# Designing a minibinder for a bacterial ABM domain-containing protein

Target, an ABM domain-containing protein: MHAMIQWKVKPDQVETELELLAAVYEELQQREPGNLDYSTFQLDDKVSFIAFANMPKGLGVLGDLAAFQLYRSTLDDRCEQTPSVTVLREVGLYTSVPRRFG

Starting binder: SEEEEEGILYLVLLHNPGQFFDIMEEALSERFRDRVRERLREGRLTNEDIRELERDIEENPERYMERFREYLRSQ

This is the structural model for those sequences.
């Protein structure tokens, strides 16, 4: 089960949005938390964004990130259309396995 | 699964507190309900408001999850 999150930022806020998102993903890469799949995509119009998330143990993974708290605290102010969340039923999944090095 | 459903509820709260309130208003205690309604009318929930709601869900999981499962079935 996944959430799809969709929003649209004001055109003059796109650079700020990307900077704040980059900080969130940098903290995620540093912490490497389990129990979270989180991906964010910018659409071709440059202002529309979609994220997909799965967080099966729930508490304390995404919400505890300082960068996410900062990102979230001003998100609505940057949006022309504030986030909406749609619940998705997964009907298929394929991911590559890590390649061996060496 | 129940863990996946709970995770979705937290994702709704974190990304759209207004949507969270629309779904979960009747599961909130009367004190929380009045306060959250007022905060959303004034603009938005603070990070502290979010933490308090997360804690209340953690401490009362069946109350919140019973309502959320009902919502998911209606989708």
């Amino acid at each position: 089960m996944h959430a799809m999150i969709q929003w649209k930022v004001k055109p003059d806020q796109v650079e700020t949005e990307l900077e704040l998102l980059a900080a969130v993903y940098e903290e995620l890469q540093q912490r490497e938390p389990g129990n979270l799949d989180y991906s964010t995509f910018q659409l071709d119009d440059k202002v529309s964004f979609i994220a997909f998330a799965n967080m099966p143990k729930g508490l304390g993974v995404l919400g505890d990130l300082a960068a996410f708290q900062l990102y979230r605290s001003t998100l609505d102010d940057r949006c022309e259309q504030t986030p909406s969340v749609t619940v998705l039923r997964e009907v298929g999944l394929y991911t590559s396995v890590p390649r061996r090095f060496g | 699964s129940e863990e996946e459903e709970e995770g979705i509820l937290y994702l709704v709260l974190l990304h759209n507190p207004g949507q969270f309130f629309d779904i979960m208003e009747e599961a909130l205690s009367e004190r929380f309900r009045d306060r959250v309604r007022e905060r959303l009318r004034e603009g938005r929930l603070t990070n502290e408001d979010i933490r308090e709601l997360e804690r209340d869900i953690e401490e009362n999981p069946e109350r919140y999850m019973e309502r959320f499962r009902e919502y998911l079935r209606s989708q």

All structures and binding outcomes here come from computer prediction, not from measurement.

## Helices 1 and 4

In binder helix 1, L14 rests against target L62, G63 and F68, while I50 in helix 4 touches target R72. Is the L14P/I50Q mutant predicted to bind better than, worse than or the same as the starting design?

Result: Far worse. The complex cannot be modelled with confidence, so the new contacts are unknown. Proline probably disrupts helix 1, although I50Q may contribute.

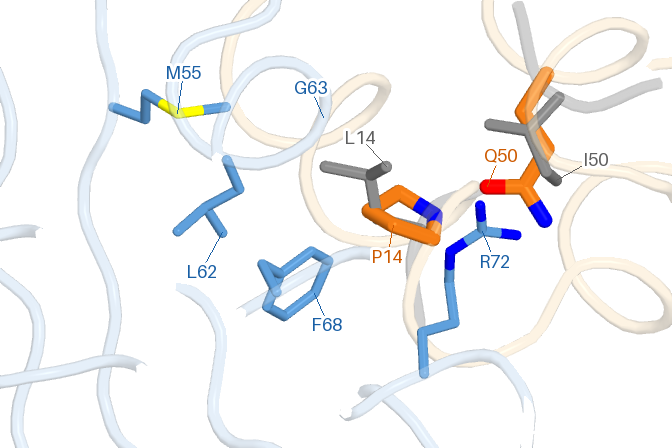
L14P/I50Q near target L62, G63, F68 and R72, with old side chains in gray, new ones in orange and target residues in blue. Each close-up shows one of several predicted models, with close polar atoms joined by dashes; a bond that most other predictions lack is treated as absent in the text.

Binder Y10 lies on target loop residues G58 and L59, and binder E54 also touches L59. After Y10G/E54D, is the binder expected to attach better?

Result: No, far less well. G10 only grazes the loop, while D54 still reaches target L59. Glycine removes a large side chain and favors helices poorly, which may explain the loss, but D54 could share the blame.

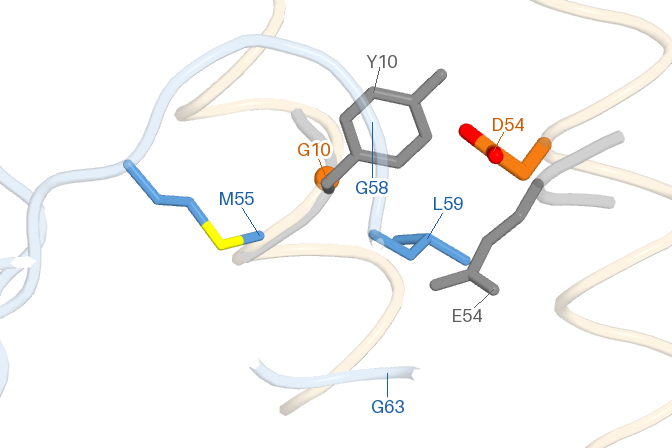
Y10G/E54D beside target M55, G58 and L59.

What happens to predicted binding if the same loop contacts, Y10 and E54, are replaced with Y10I/E54V?

Result: It likely stays put, so the starting design remains the running best. I10 meets target M55 and G58, and V54 just brushes target G60. Neither an aromatic ring at position 10 nor an acid at 54 seems essential.

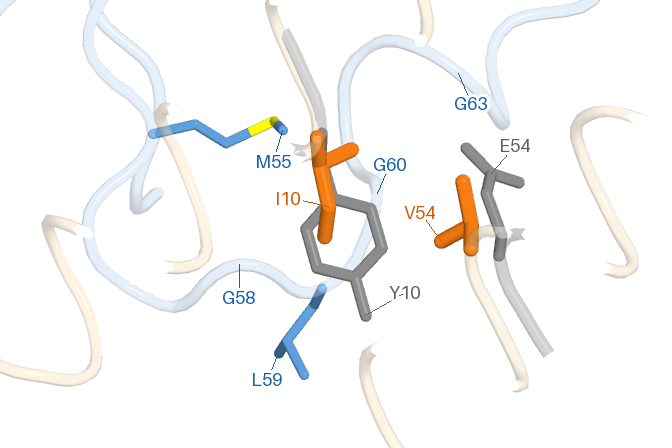
Y10I/E54V with target M55, G58, L59 and G60.

## The loop leading into helix 4

Binder E5 touches target M1. Binder R44 hydrogen-bonds to the backbone of target S73 and forms a salt bridge with target D77. How does predicted binding of E5D/R44N compare with the running best?

Result: About the same. D5 scarcely reaches M1, and N44 hydrogen-bonds to target D76 instead. The new polar contact may make up for the lost salt bridge.

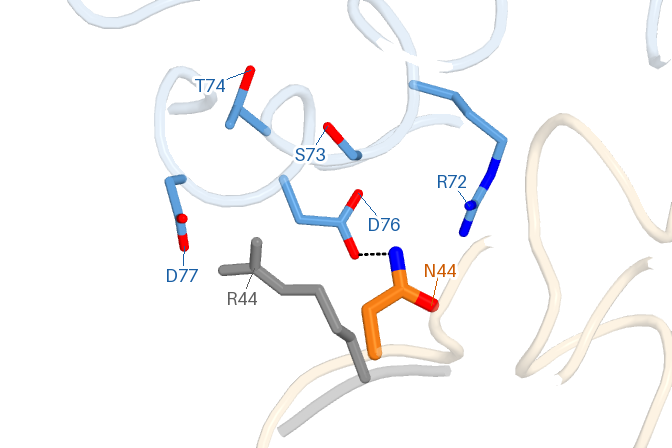
R44N near target S73, D76 and D77.

The backbone of binder L45 hydrogen-bonds to target R72. Binder N47 bonds to R72 too, and both touches target Q69 and bonds to its backbone. Does L45E/N47D improve modelled attachment?

Result: No, it is far weaker. E45 sits near the like-charged target D76, D47 hardly touches R72, and binder R44 loses its salt bridge. Repulsion and lost hydrogen bonds probably combine to loosen this region.

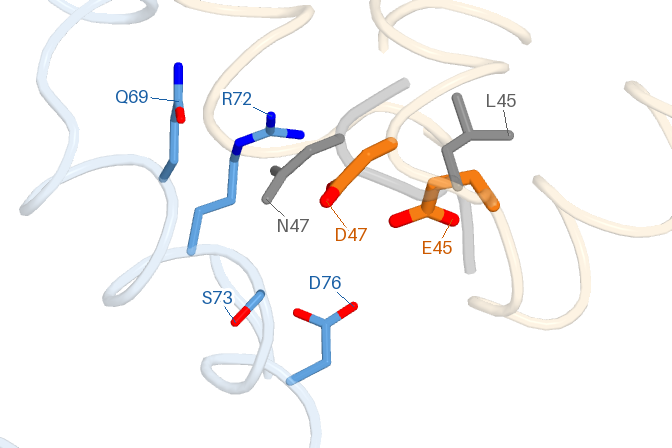
L45E/N47D facing target Q69, R72 and D76.

## Helix 1 and the contacts flanking it

Binder E4 only skims target M1, N54 and P56. Binder H15 nestles against target I5, Y38 and F68, with a hydrogen bond to Y38. What does E4A/H15F do to predicted binding?

Result: It likely goes up, and this mutant becomes the running best. F15 gives up the hydrogen bond but keeps those neighbors and adds target L62. A4 makes a backbone-to-backbone bond with target P56, as does binder E3 with target G58. A nonpolar ring plausibly suits this greasy pocket, though the gain may come from either mutation.

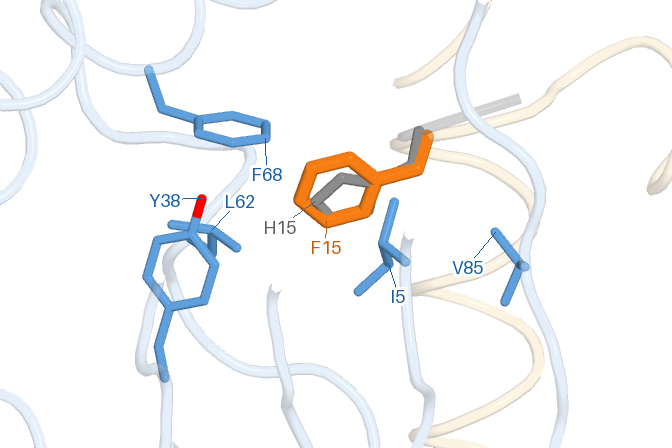
H15F among target I5, Y38, L62 and F68.

Binder N47 bonds to target Q69 and R72, and binder L72, in helix 5, rests on target M1 and V87. Is N47E/L72E predicted to be better, worse or the same?

Result: Worse. E47 forms a salt bridge with target R72 but loses the bond to Q69's backbone. Binder E72 retains little contact with M1 and V87, probably because a charge fits that nonpolar patch badly.

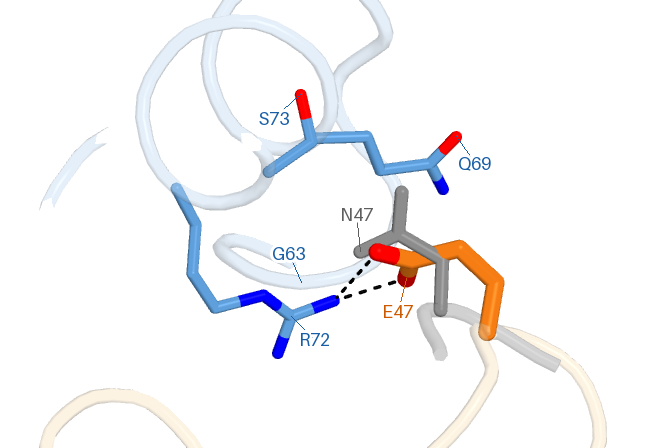
N47E near target Q69 and R72.

Binder Y10 covers target G58 and L59, and binder L14 contacts target L62, G63 and F68. With Y10Q/L14E, is tighter attachment predicted?

Result: No, it is about as before. Q10 touches target M55 and L59 and bonds to the backbone of G60. E14 keeps target F68 and bonds to the backbone of G63. These hydrogen bonds may offset the lost hydrophobic contact.

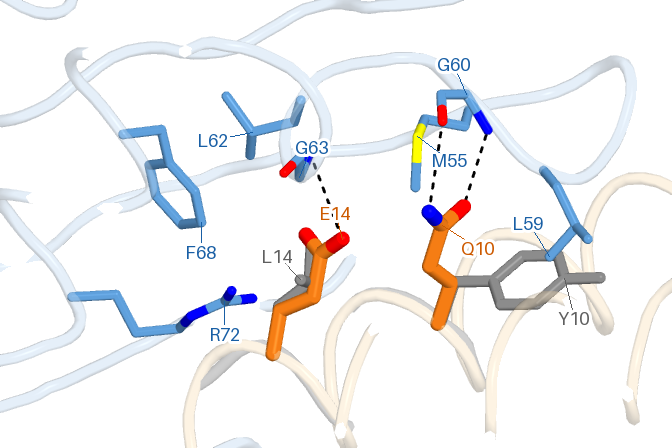
Y10Q/L14E with target M55, L59, G60, G63 and F68.

Binder D34, in helix 3, has no stable contact with the target, whereas N47 bonds to target Q69 and R72. Where does predicted binding go with D34N/N47E?

Result: It likely holds steady. N34 makes no lasting contact either, and E47 again pairs with R72. Since glutamate is tolerated here, L72E is the likelier cause of the drop with N47E/L72E.

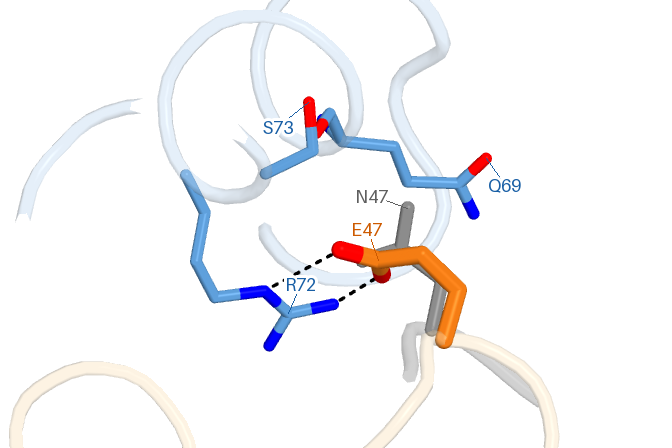
N47E beside target Q69, R72 and S73.

In helix 1, E6 grazes target G58, and Y10 lies on G58 and L59. Is E6N/Y10R expected to bind better than the running best, worse or the same?

Result: The same, roughly. N6 settles against G58, while R10 runs along target M55, G58, L59 and G60 and bonds to G58's backbone. This loop appears to accept varied side chains at position 10, and more contact does not guarantee a gain.

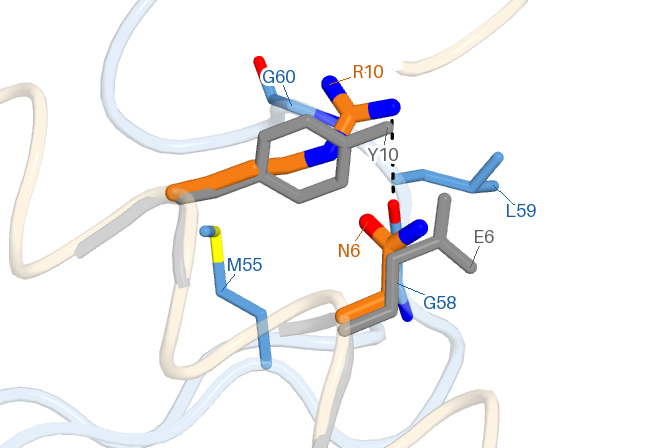
E6N/Y10R along target M55, G58, L59 and G60.

Binder L11 sits against target A3, A53, N54 and M55, and binder L72 against target M1 and V87. After L11V/L72I, does the modelled binder attach better?

Result: No, much as before. V11 keeps its neighbors and adds target I5, while I72 holds only V87. Binder A4 shifts its backbone bond from target P56 to N54. Both mutations preserve hydrophobic character, which probably explains the tolerance.

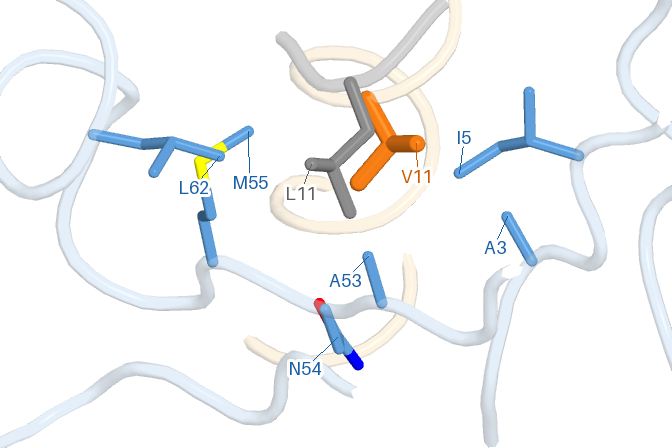
L11V among target A3, I5, A53, N54 and M55.

## The pocket at target F68 and its surroundings

Binder F15 contacts target I5, Y38, L62 and F68, and binder N47 bonds to target Q69 and R72. What happens to predicted binding in F15Y/N47K?

Result: It likely goes down. Y15 hydrogen-bonds to target Y38 and reaches P83 but leaves L62. K47 loses the asparagine's hydrogen bonds and scarcely meets Q69. A hydroxyl in the pocket or a positive charge near target R72 could be responsible.

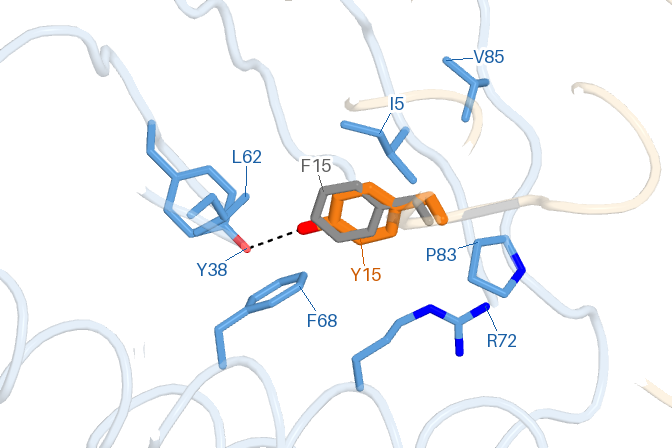
F15Y with target I5, Y38, L62, F68 and P83.

With F15 in that same pocket and binder E58, in helix 4, touching target L59, is F15L/E58R predicted to be better, worse or the same?

Result: Worse. L15 retains only target I5 and F68, and binder L11 loses target A3 and N54. R58 still touches L59 and adds a bond to its backbone, so an underfilled pocket seems the more probable cause.

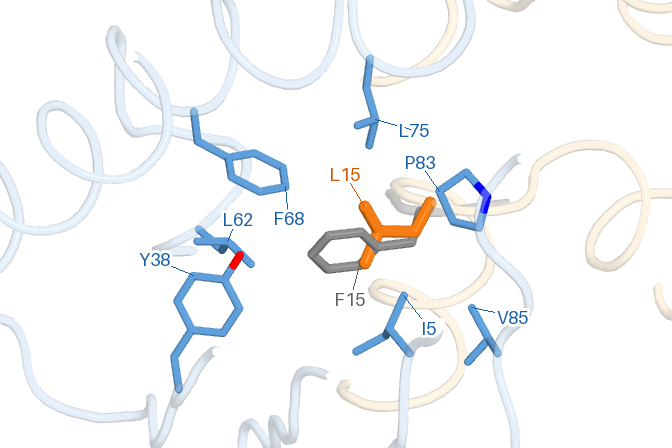
F15L near target I5, Y38, L62 and F68.

Binder E6 lightly touches target G58, while binder R44 engages target S73 and D77. Is attachment expected to improve after E6L/R44G?

Result: No, it falls sharply. L6 only skims target G58 and L59, and G44 has no stable partner. The binder shifts, and its I8 and V12 lose target V87 and V85. Asparagine was tolerated at both mutated positions, so glycine's flexibility or a poorly buried leucine may matter more than the missing salt bridge.

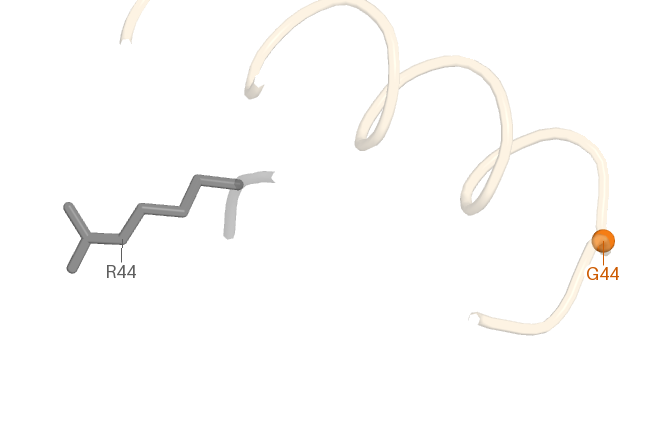
R44G, with the old binder laid onto the new pose and no target residue close enough to draw.

## Around target residues 56 to 68 and the first strand

Binder A27, in helix 2, makes no consistent target contact. Binder E54 touches target L59 and lies near the like-charged target D64. How does A27T/E54K change predicted binding?

Result: It likely rises, and this mutant becomes the running best, retaining E4A/H15F. K54 keeps L59, bonds to the backbone of target G60 and forms a salt bridge with D64. T27 still has no steady contact. Turning repulsion into attraction is the probable reason, especially as valine at 54 brought no gain, though T27 is not tested separately.

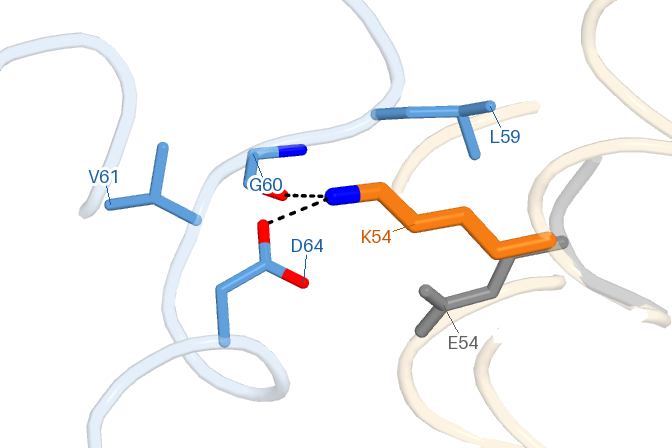
E54K beside target L59, G60 and D64.

Binder I8 lies across target M1, H2, A3 and V87, and binder L14 against target L62, G63 and F68. Is I8T/L14V modelled as better than the running best, worse or the same?

Result: Worse. T8 keeps only M1 and V87, and V14 only F68. Both smaller side chains seem to leave target surface uncovered, and their separate costs are unknown.

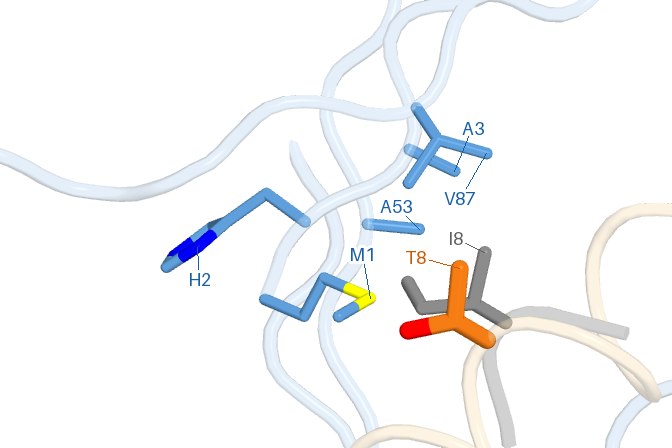
I8T near target M1, H2, A3 and V87.

Binder A4 touches target P56 and shares a backbone hydrogen bond with it, and L14 contacts target L62, G63 and F68. With A4L/L14R, is the binder predicted to attach better?

Result: No, far less well. L4 touches target M1 and P56 but loses the backbone bond. R14 leaves L62 and G63, and binder N47 loses its bonds to target Q69 and R72. Because glutamate was tolerated at 14, arginine's size or positive charge near R72 may be the problem, although A4L may also hurt.

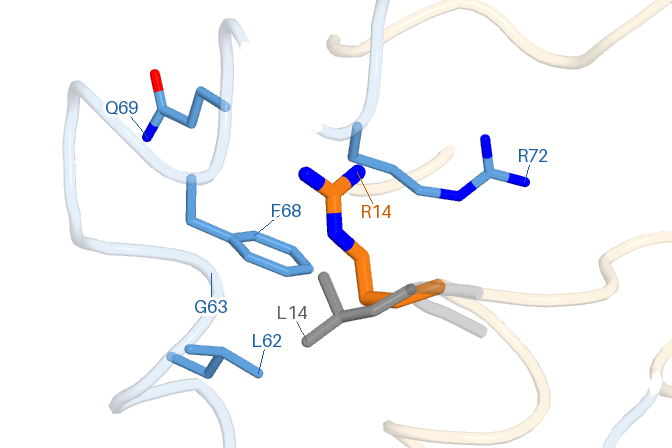
L14R with target L62, G63, F68, Q69 and R72.

## What the target wants from a binder

The best design carries E4A/H15F/A27T/E54K. It is predicted to bind far better than the start, with a confidently modelled interface.

Final binder: SEEAEEGILYLVLLFNPGQFFDIMEETLSERFRDRVRERLREGRLTNEDIRELKRDIEENPERYMERFREYLRSQ

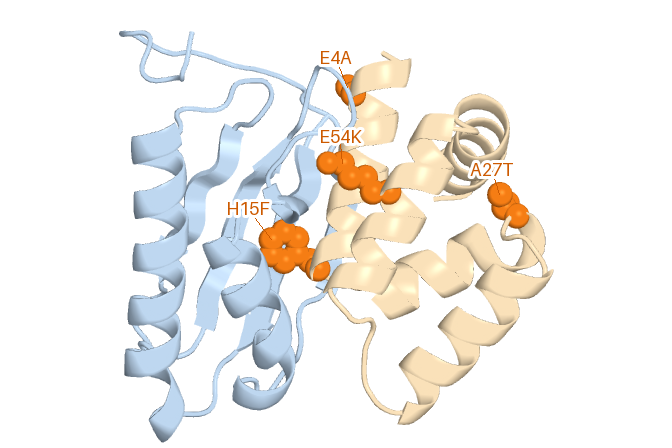
The final complex, with the target in pale blue, the binder in pale orange and side chains that differ from the start as orange spheres.

The predictions favor a largely hydrophobic face on binder helix 1, with I8, leucine or valine at 11, and V12 covering the target's strands. Phenylalanine is favored at 15, against target I5, Y38 and F68. Leucine serves at 14, although glutamate is tolerated alongside Q10. Position 10 accepts several sizeable side chains, and small A4 sits where the two backbones meet. Binder position 72 appears to need leucine or isoleucine against target V87.

At the edges, the predictions favor lysine at binder position 54 opposite target D64, asparagine or glutamate at 47 facing target R72, and arginine or asparagine at 44 near target D76 and D77.

They argue against proline or glycine in helix 1, glycine at 44, smaller side chains at 8 and 15, a charge at 72, and like charges near target D64, R72 or D76. Every mutant pairs two mutations, so these single-position preferences remain inferences.